Biochemist: The target is a bacterial heme oxygenase: MSQADQSTMVVAMSRFVVANGMGEQVRAAFLDRPHFVDQARGFVRMEVLIPHDQPAEFWLMTWWTDEDSFRTWHRGHTFRDSHAGIPRGLKLDPKQTSLRMFNQLCR

The starting minibinder is: GIPGRAKAEAEKDGKTFFIILNLDKGWVFITVEDGDKIEEFFYNLDDPDAEILESELTDNELRVRLRIRDYIIYIYQSNDYSSARIE

The predicted pose of the binder on its target:
């Protein structure tokens, strides 16, 4: 029973790379941003990761109880919360923007 | 009036596109759902692969024709309605 609950938990990883030297401004924006996603049904947590050797690369990780909860938030995110905290003048490398979905195998 | 931002949804080739356009900050964000697959794309509007072909902003409506690579995207946004179409 508890293992079935683990097998339905998913993780979404949104990866992007800052192209115009504004990495520090993006870091500051994440540190100060309101946690709007905390209100979403099925949301568990969010973590933002930066590779040790790629300071302009960001991994936005979100944990969800199920994929439908993520999809609902993600669609609503695109309609309501369209990155309102994005710094003015930010440029991302469109060739290095991606999203990956994961099933959580274990904790 | 309506700010220079739009959020709309379109269908093309069996995929659903969720489009967020921010004219004020100069970017477009696109999520594509295709069954189990979900993809995200971000374009700066001054990128060679992205171009505002036409735009009209009134007090009540925003209309945009946008090129992303080979796609032409038409976006309409009012206070209580939005739509998009992809050629």
């Amino acid at each position: 029973m508890s293992q079935a609950d683990q097998s339905t938990m998913v993780v979404a990883m949104s990866r992007f790379v800052v192209a115009n030297g504004m990495g520090e401004q993006v870091r500051a924006a994440f540190l100060d941003r309101p946690h709007f996603v905390d209100q979403a049904r099925g949301f568990v947590r969010m973590e933002v990761l930066i590779p040790h050797d790629q300071p302009a690369e960001f991994w936005l990780m979100t944990w969800w109880t199920d994929e439908d909860s993520f999809r609902t938030w993600h669609r609503g995110h695109t309609f309501r919360d369209s990155h309102a905290g994005i710094p003015r003048g930010l440029k991302l490398d469109p060739k290095q923007t991606s999203l990956r979905m994961f099933n959580q195998l274990c904790r | 009036g309506i700010p220079g931002r739009a959020k709309a949804e379109a269908e093309k080739d069996g995929k659903t596109f969720f489009i967020i356009l921010n004219l004020d900050k100069g970017w477009v964000f696109i999520t594509v759902e295709d069954g189990d697959k979900i993809e995200e794309f971000f374009y700066n509007l001054d990128d060679p692969d992205a171009e505002i072909l036409e735009s009209e902003l009134t007090d009540n409506e925003l209309r945009v024709r946008l090129r992303i690579r080979d796609y032409i995207i038409y976006i309409y946004q009012s206070n209580d309605y939005s739509s998009a179409r992809i050629e």

Structural biologist: Every structure here is predicted, and every outcome is computed from those models rather than measured.

Biochemist: What do the binder swaps K7W, T31S and E33G do together?

Structural biologist: The mutant ranks lower than the starting design, which remains the template. K7 has no steady contact, but T31 rests against target H74, and E33 forms salt bridges with target R71 and R75. The mutant cannot be placed confidently, and no single swap can be blamed.

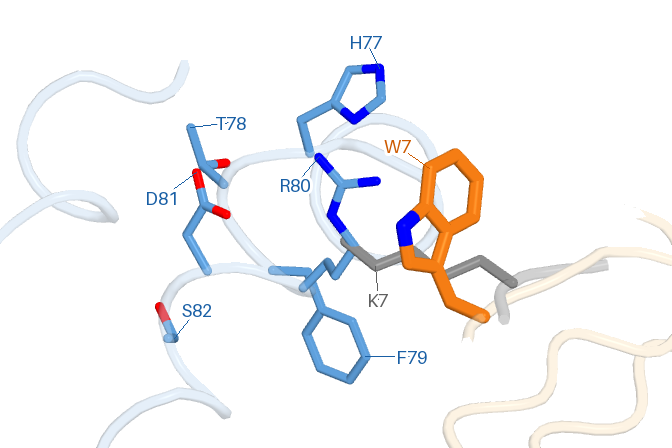
Binder swap K7W, with the old side chain gray, the new one orange and target H77 through S82 blue. Here and below, any dashes link polar atoms that lie close in one sampled model; a bond that most other predictions lack is treated as absent in the text.

Biochemist: And I38Y, on strand 4?

Structural biologist: It ranks about the same. Tyrosine keeps isoleucine's packing against target R71 and L99, reaches F70 and M101, and hydrogen-bonds to E67 and R71. Binder D36 loses its backbone bond to that arginine, which may offset the gains.

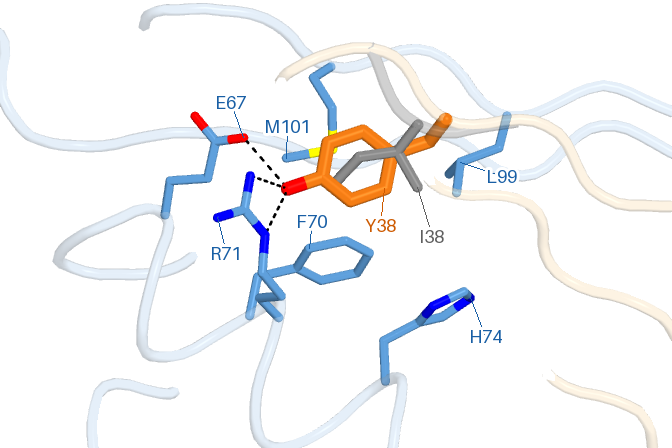
I38Y with target E67, F70, R71, L99 and M101.

Biochemist: What about E40T, on the same strand?

Structural biologist: That ranks lower. Glutamate hydrogen-bonds to target S14 and H74 and lies against H74 and L99. With threonine, no reliable binding arrangement emerges, perhaps because a short, neutral side chain cannot replace those bonds.

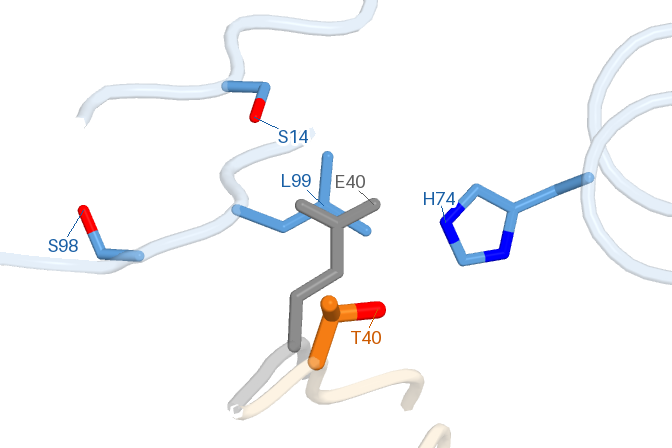
E40T with target S14, H74 and L99.

Biochemist: How does T31F fare, on strand 3?

Structural biologist: The ranking hardly moves. Both side chains lean on target H74, suggesting room for a ring but little reward for one.

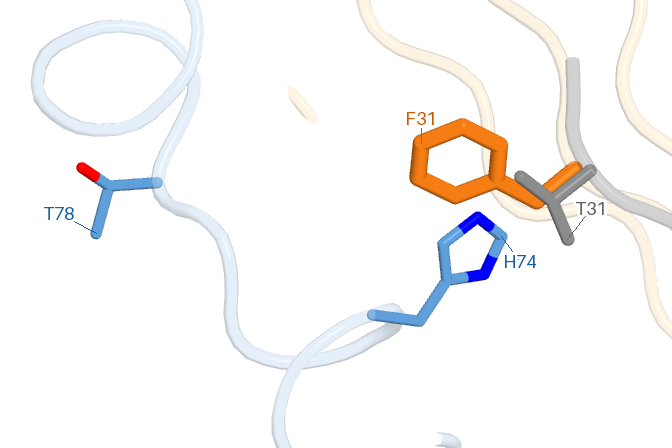
T31F with target H74 and T78.

Biochemist: Does reversing a loop charge with D36K matter?

Structural biologist: It comes out about level. Either residue hydrogen-bonds to target R71 through its own backbone, which may explain the indifference to charge.

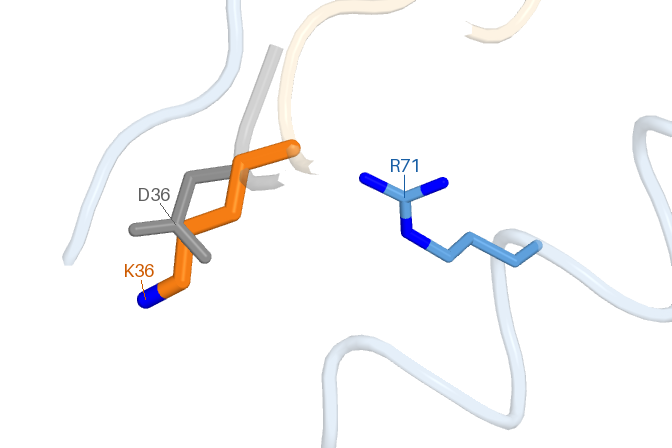
D36K with target R71.

Biochemist: And E9Y, on strand 1?

Structural biologist: Its rank is essentially unchanged. Neither residue steadily touches the target. Binder K7 gains a bond to the backbone of target G76 and a salt bridge with target D81, without evident benefit.

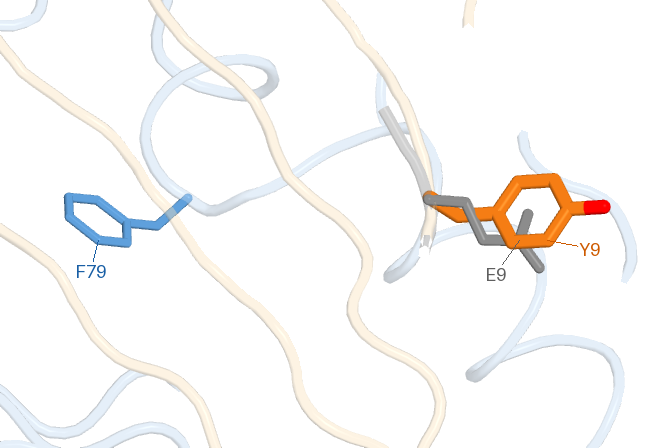
E9Y with target F79.

Biochemist: What does the loop swap D47L do?

Structural biologist: It roughly ties with the template. Aspartate only grazes target P94 and leucine finds no lasting partner, so little seems to be at stake.

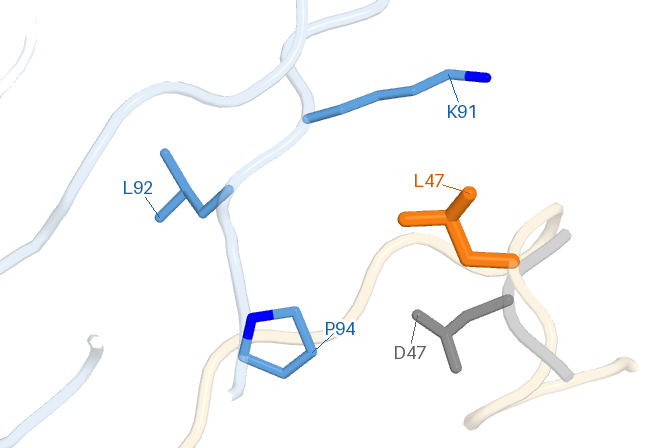
D47L with target K91, L92 and P94.

Biochemist: How about K25W, E39R and E40S together?

Structural biologist: This mutant ranks far lower. In the template, K25 bonds to the backbone of target A84 and I86, E39 has no regular partner, and E40 bonds to target S14 and H74. The mutant's placement is uncertain. Losing E40 is a plausible cause, given E40T, but the other swaps may contribute.

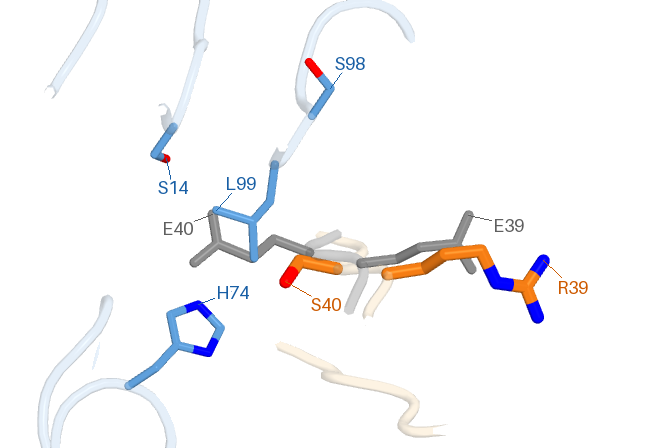
E40S and E39R with target S14, H74 and L99.

Biochemist: What happens with K7F, on strand 1?

Structural biologist: It ranks higher and becomes the template. Where lysine has no steady contact, phenylalanine settles against target R80, and aromatic rings generally suit arginine's flat, charged end. The binder also shifts: its I20 meets target R80 and H83, and its W27 meets that histidine too, while its G35 loses a backbone bond to target R71. The gain may come from this whole rearrangement.

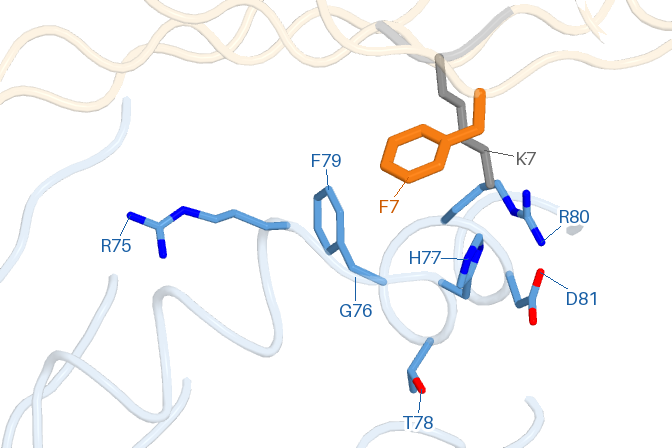
K7F with target R75 through D81.

Biochemist: And combining E33V, I38N and D47E?

Structural biologist: That ranks far lower than the new template. There, E33 pairs with target R71 and R75, I38 presses against target R71 and L99, and D47 lacks a stable contact. The mutant has no convincing placement. Putting polar asparagine at a greasy contact while removing salt bridges could be costly, but the effects cannot be separated.

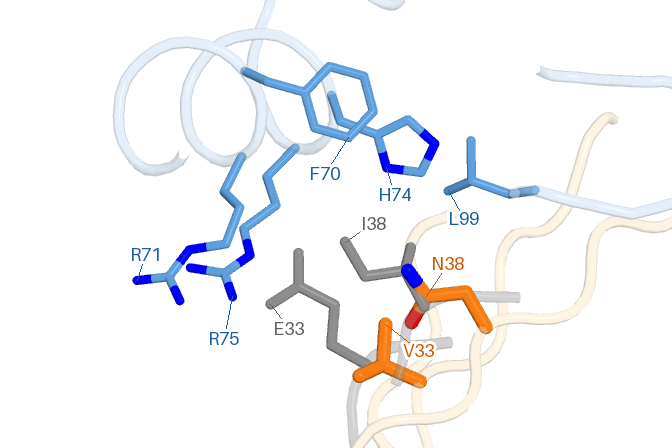
I38N and E33V with target R71, R75 and L99.

Biochemist: What about F18Y, on strand 2?

Structural biologist: The rank stays much the same. Both rings lie against target R75. Tyrosine adds a hydrogen bond to it, which may merely replace one to water.

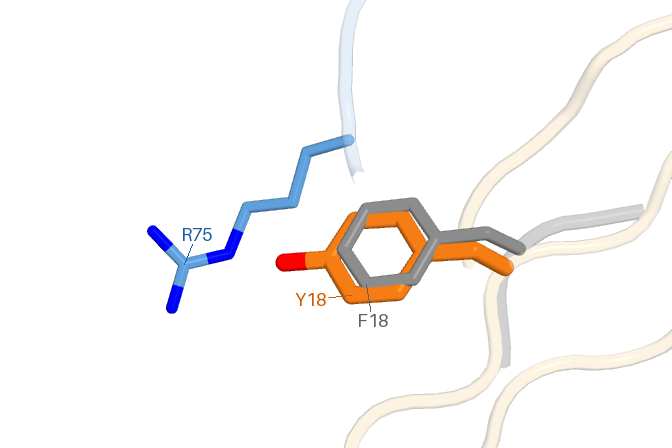
F18Y with target R75.

Biochemist: How does the loop swap K25D compare?

Structural biologist: It ranks about level. Lysine bonds to the backbone of target A84 and I86 and touches R88. Aspartate keeps that touch and trades the backbone bonds for a salt bridge with the arginine.

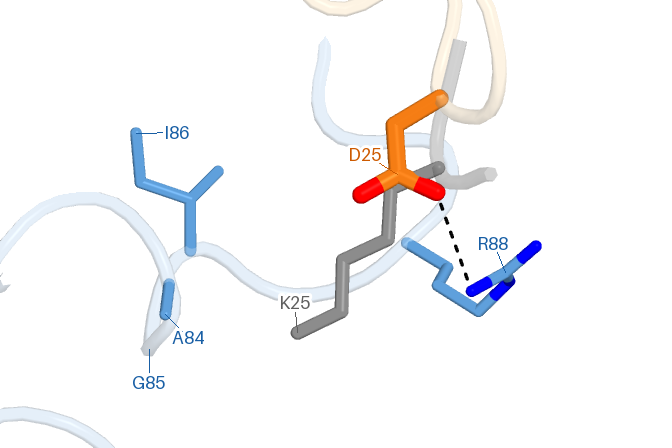
K25D with target A84, I86 and R88.

Biochemist: And removing that side chain with K25G?

Structural biologist: Again, no real change in rank. Glycine merely brushes target R88 and G89, so lysine's bonds appear dispensable. The template keeps K25.

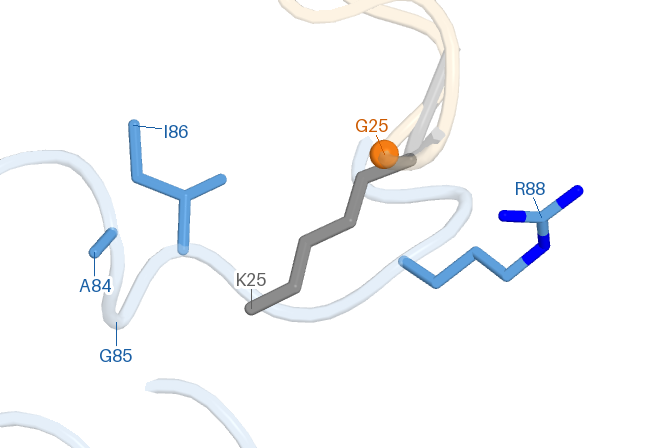
K25G with target A84, I86 and R88.

Biochemist: What does G26M do, on strand 3?

Structural biologist: The mutant ranks higher, so M26 joins F7 in the template. Glycine has no steady contact, methionine only skims target R88, and binder D46 loses its salt bridge with target K91. These contacts do not explain the gain.

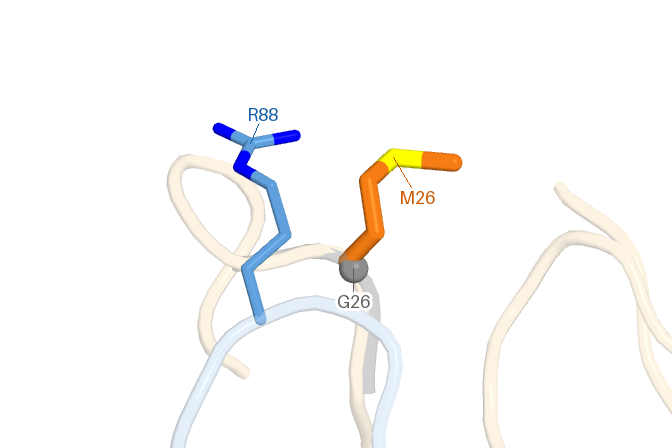
G26M with target R88.

Biochemist: How do D36R, F41H and D46E fare together?

Structural biologist: They rank higher, and all three carry forward. R36 keeps the backbone bond to target R71 and adds a salt bridge with target E67. Where D46 just grazes target K91, the longer E46 pairs with target R88. Position 41 makes no steady contact either way, and binder K25 loses its bond to target I86. The new charge pairs may explain the gain, though no swap is isolated.

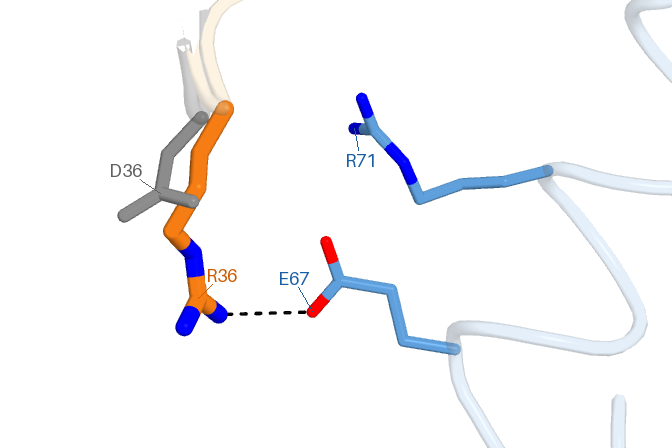
D36R with target E67 and R71.

Biochemist: And E33W, on strand 3?

Structural biologist: It ranks about the same. Tryptophan exchanges glutamate's salt bridge with target R75 for packing against target R71, which loses its contacts with binder R36 and I38. The acid therefore seems replaceable in this template.

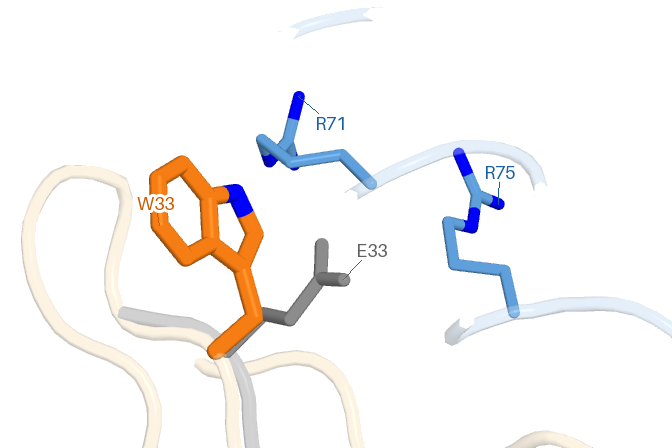
E33W with target R71 and R75.

Biochemist: Which design is best overall?

Structural biologist: The one carrying K7F, G26M, D36R, F41H and D46E, which ranks far higher than the start and has a confidently predicted interface.

Its sequence is: GIPGRAFAEAEKDGKTFFIILNLDKMWVFITVEDGRKIEEHFYNLEDPDAEILESELTDNELRVRLRIRDYIIYIYQSNDYSSARIE

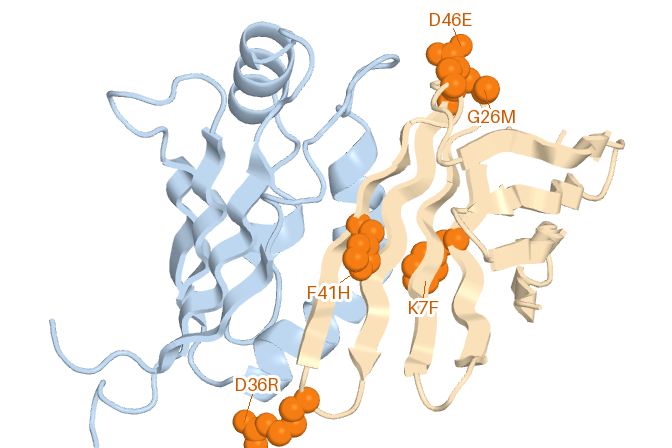
The final complex, with the target pale blue, the binder pale orange and side chains that differ from the start as orange spheres.

Biochemist: So what does this target want from a binder?

Structural biologist: The predictions favor an aromatic and aliphatic sheet face against its helices. Binder F7 meets target R80, binder F18 meets target R75, and binder I20, W27 and F29 gather around target H83. Binder I38 covers target R71 and L99, while binder F42 covers target I86, L90 and L92.

They also favor glutamate at binder position 40, reaching target S14 and H74, and methionine at 26, for unclear reasons. In the binder's loops, arginine at 36 and glutamate at 46 complement target E67 and R88, though their support comes from a combined mutant.

Binder positions 25, 31 and 33 tolerate the single swaps tried, and extra hydrogen bonds from tyrosine at 18 or 38 bring no predicted advantage. The models argue against shortening E40 and, less certainly, against putting a small residue at 33 while also changing neighboring contacts at 31 or 38.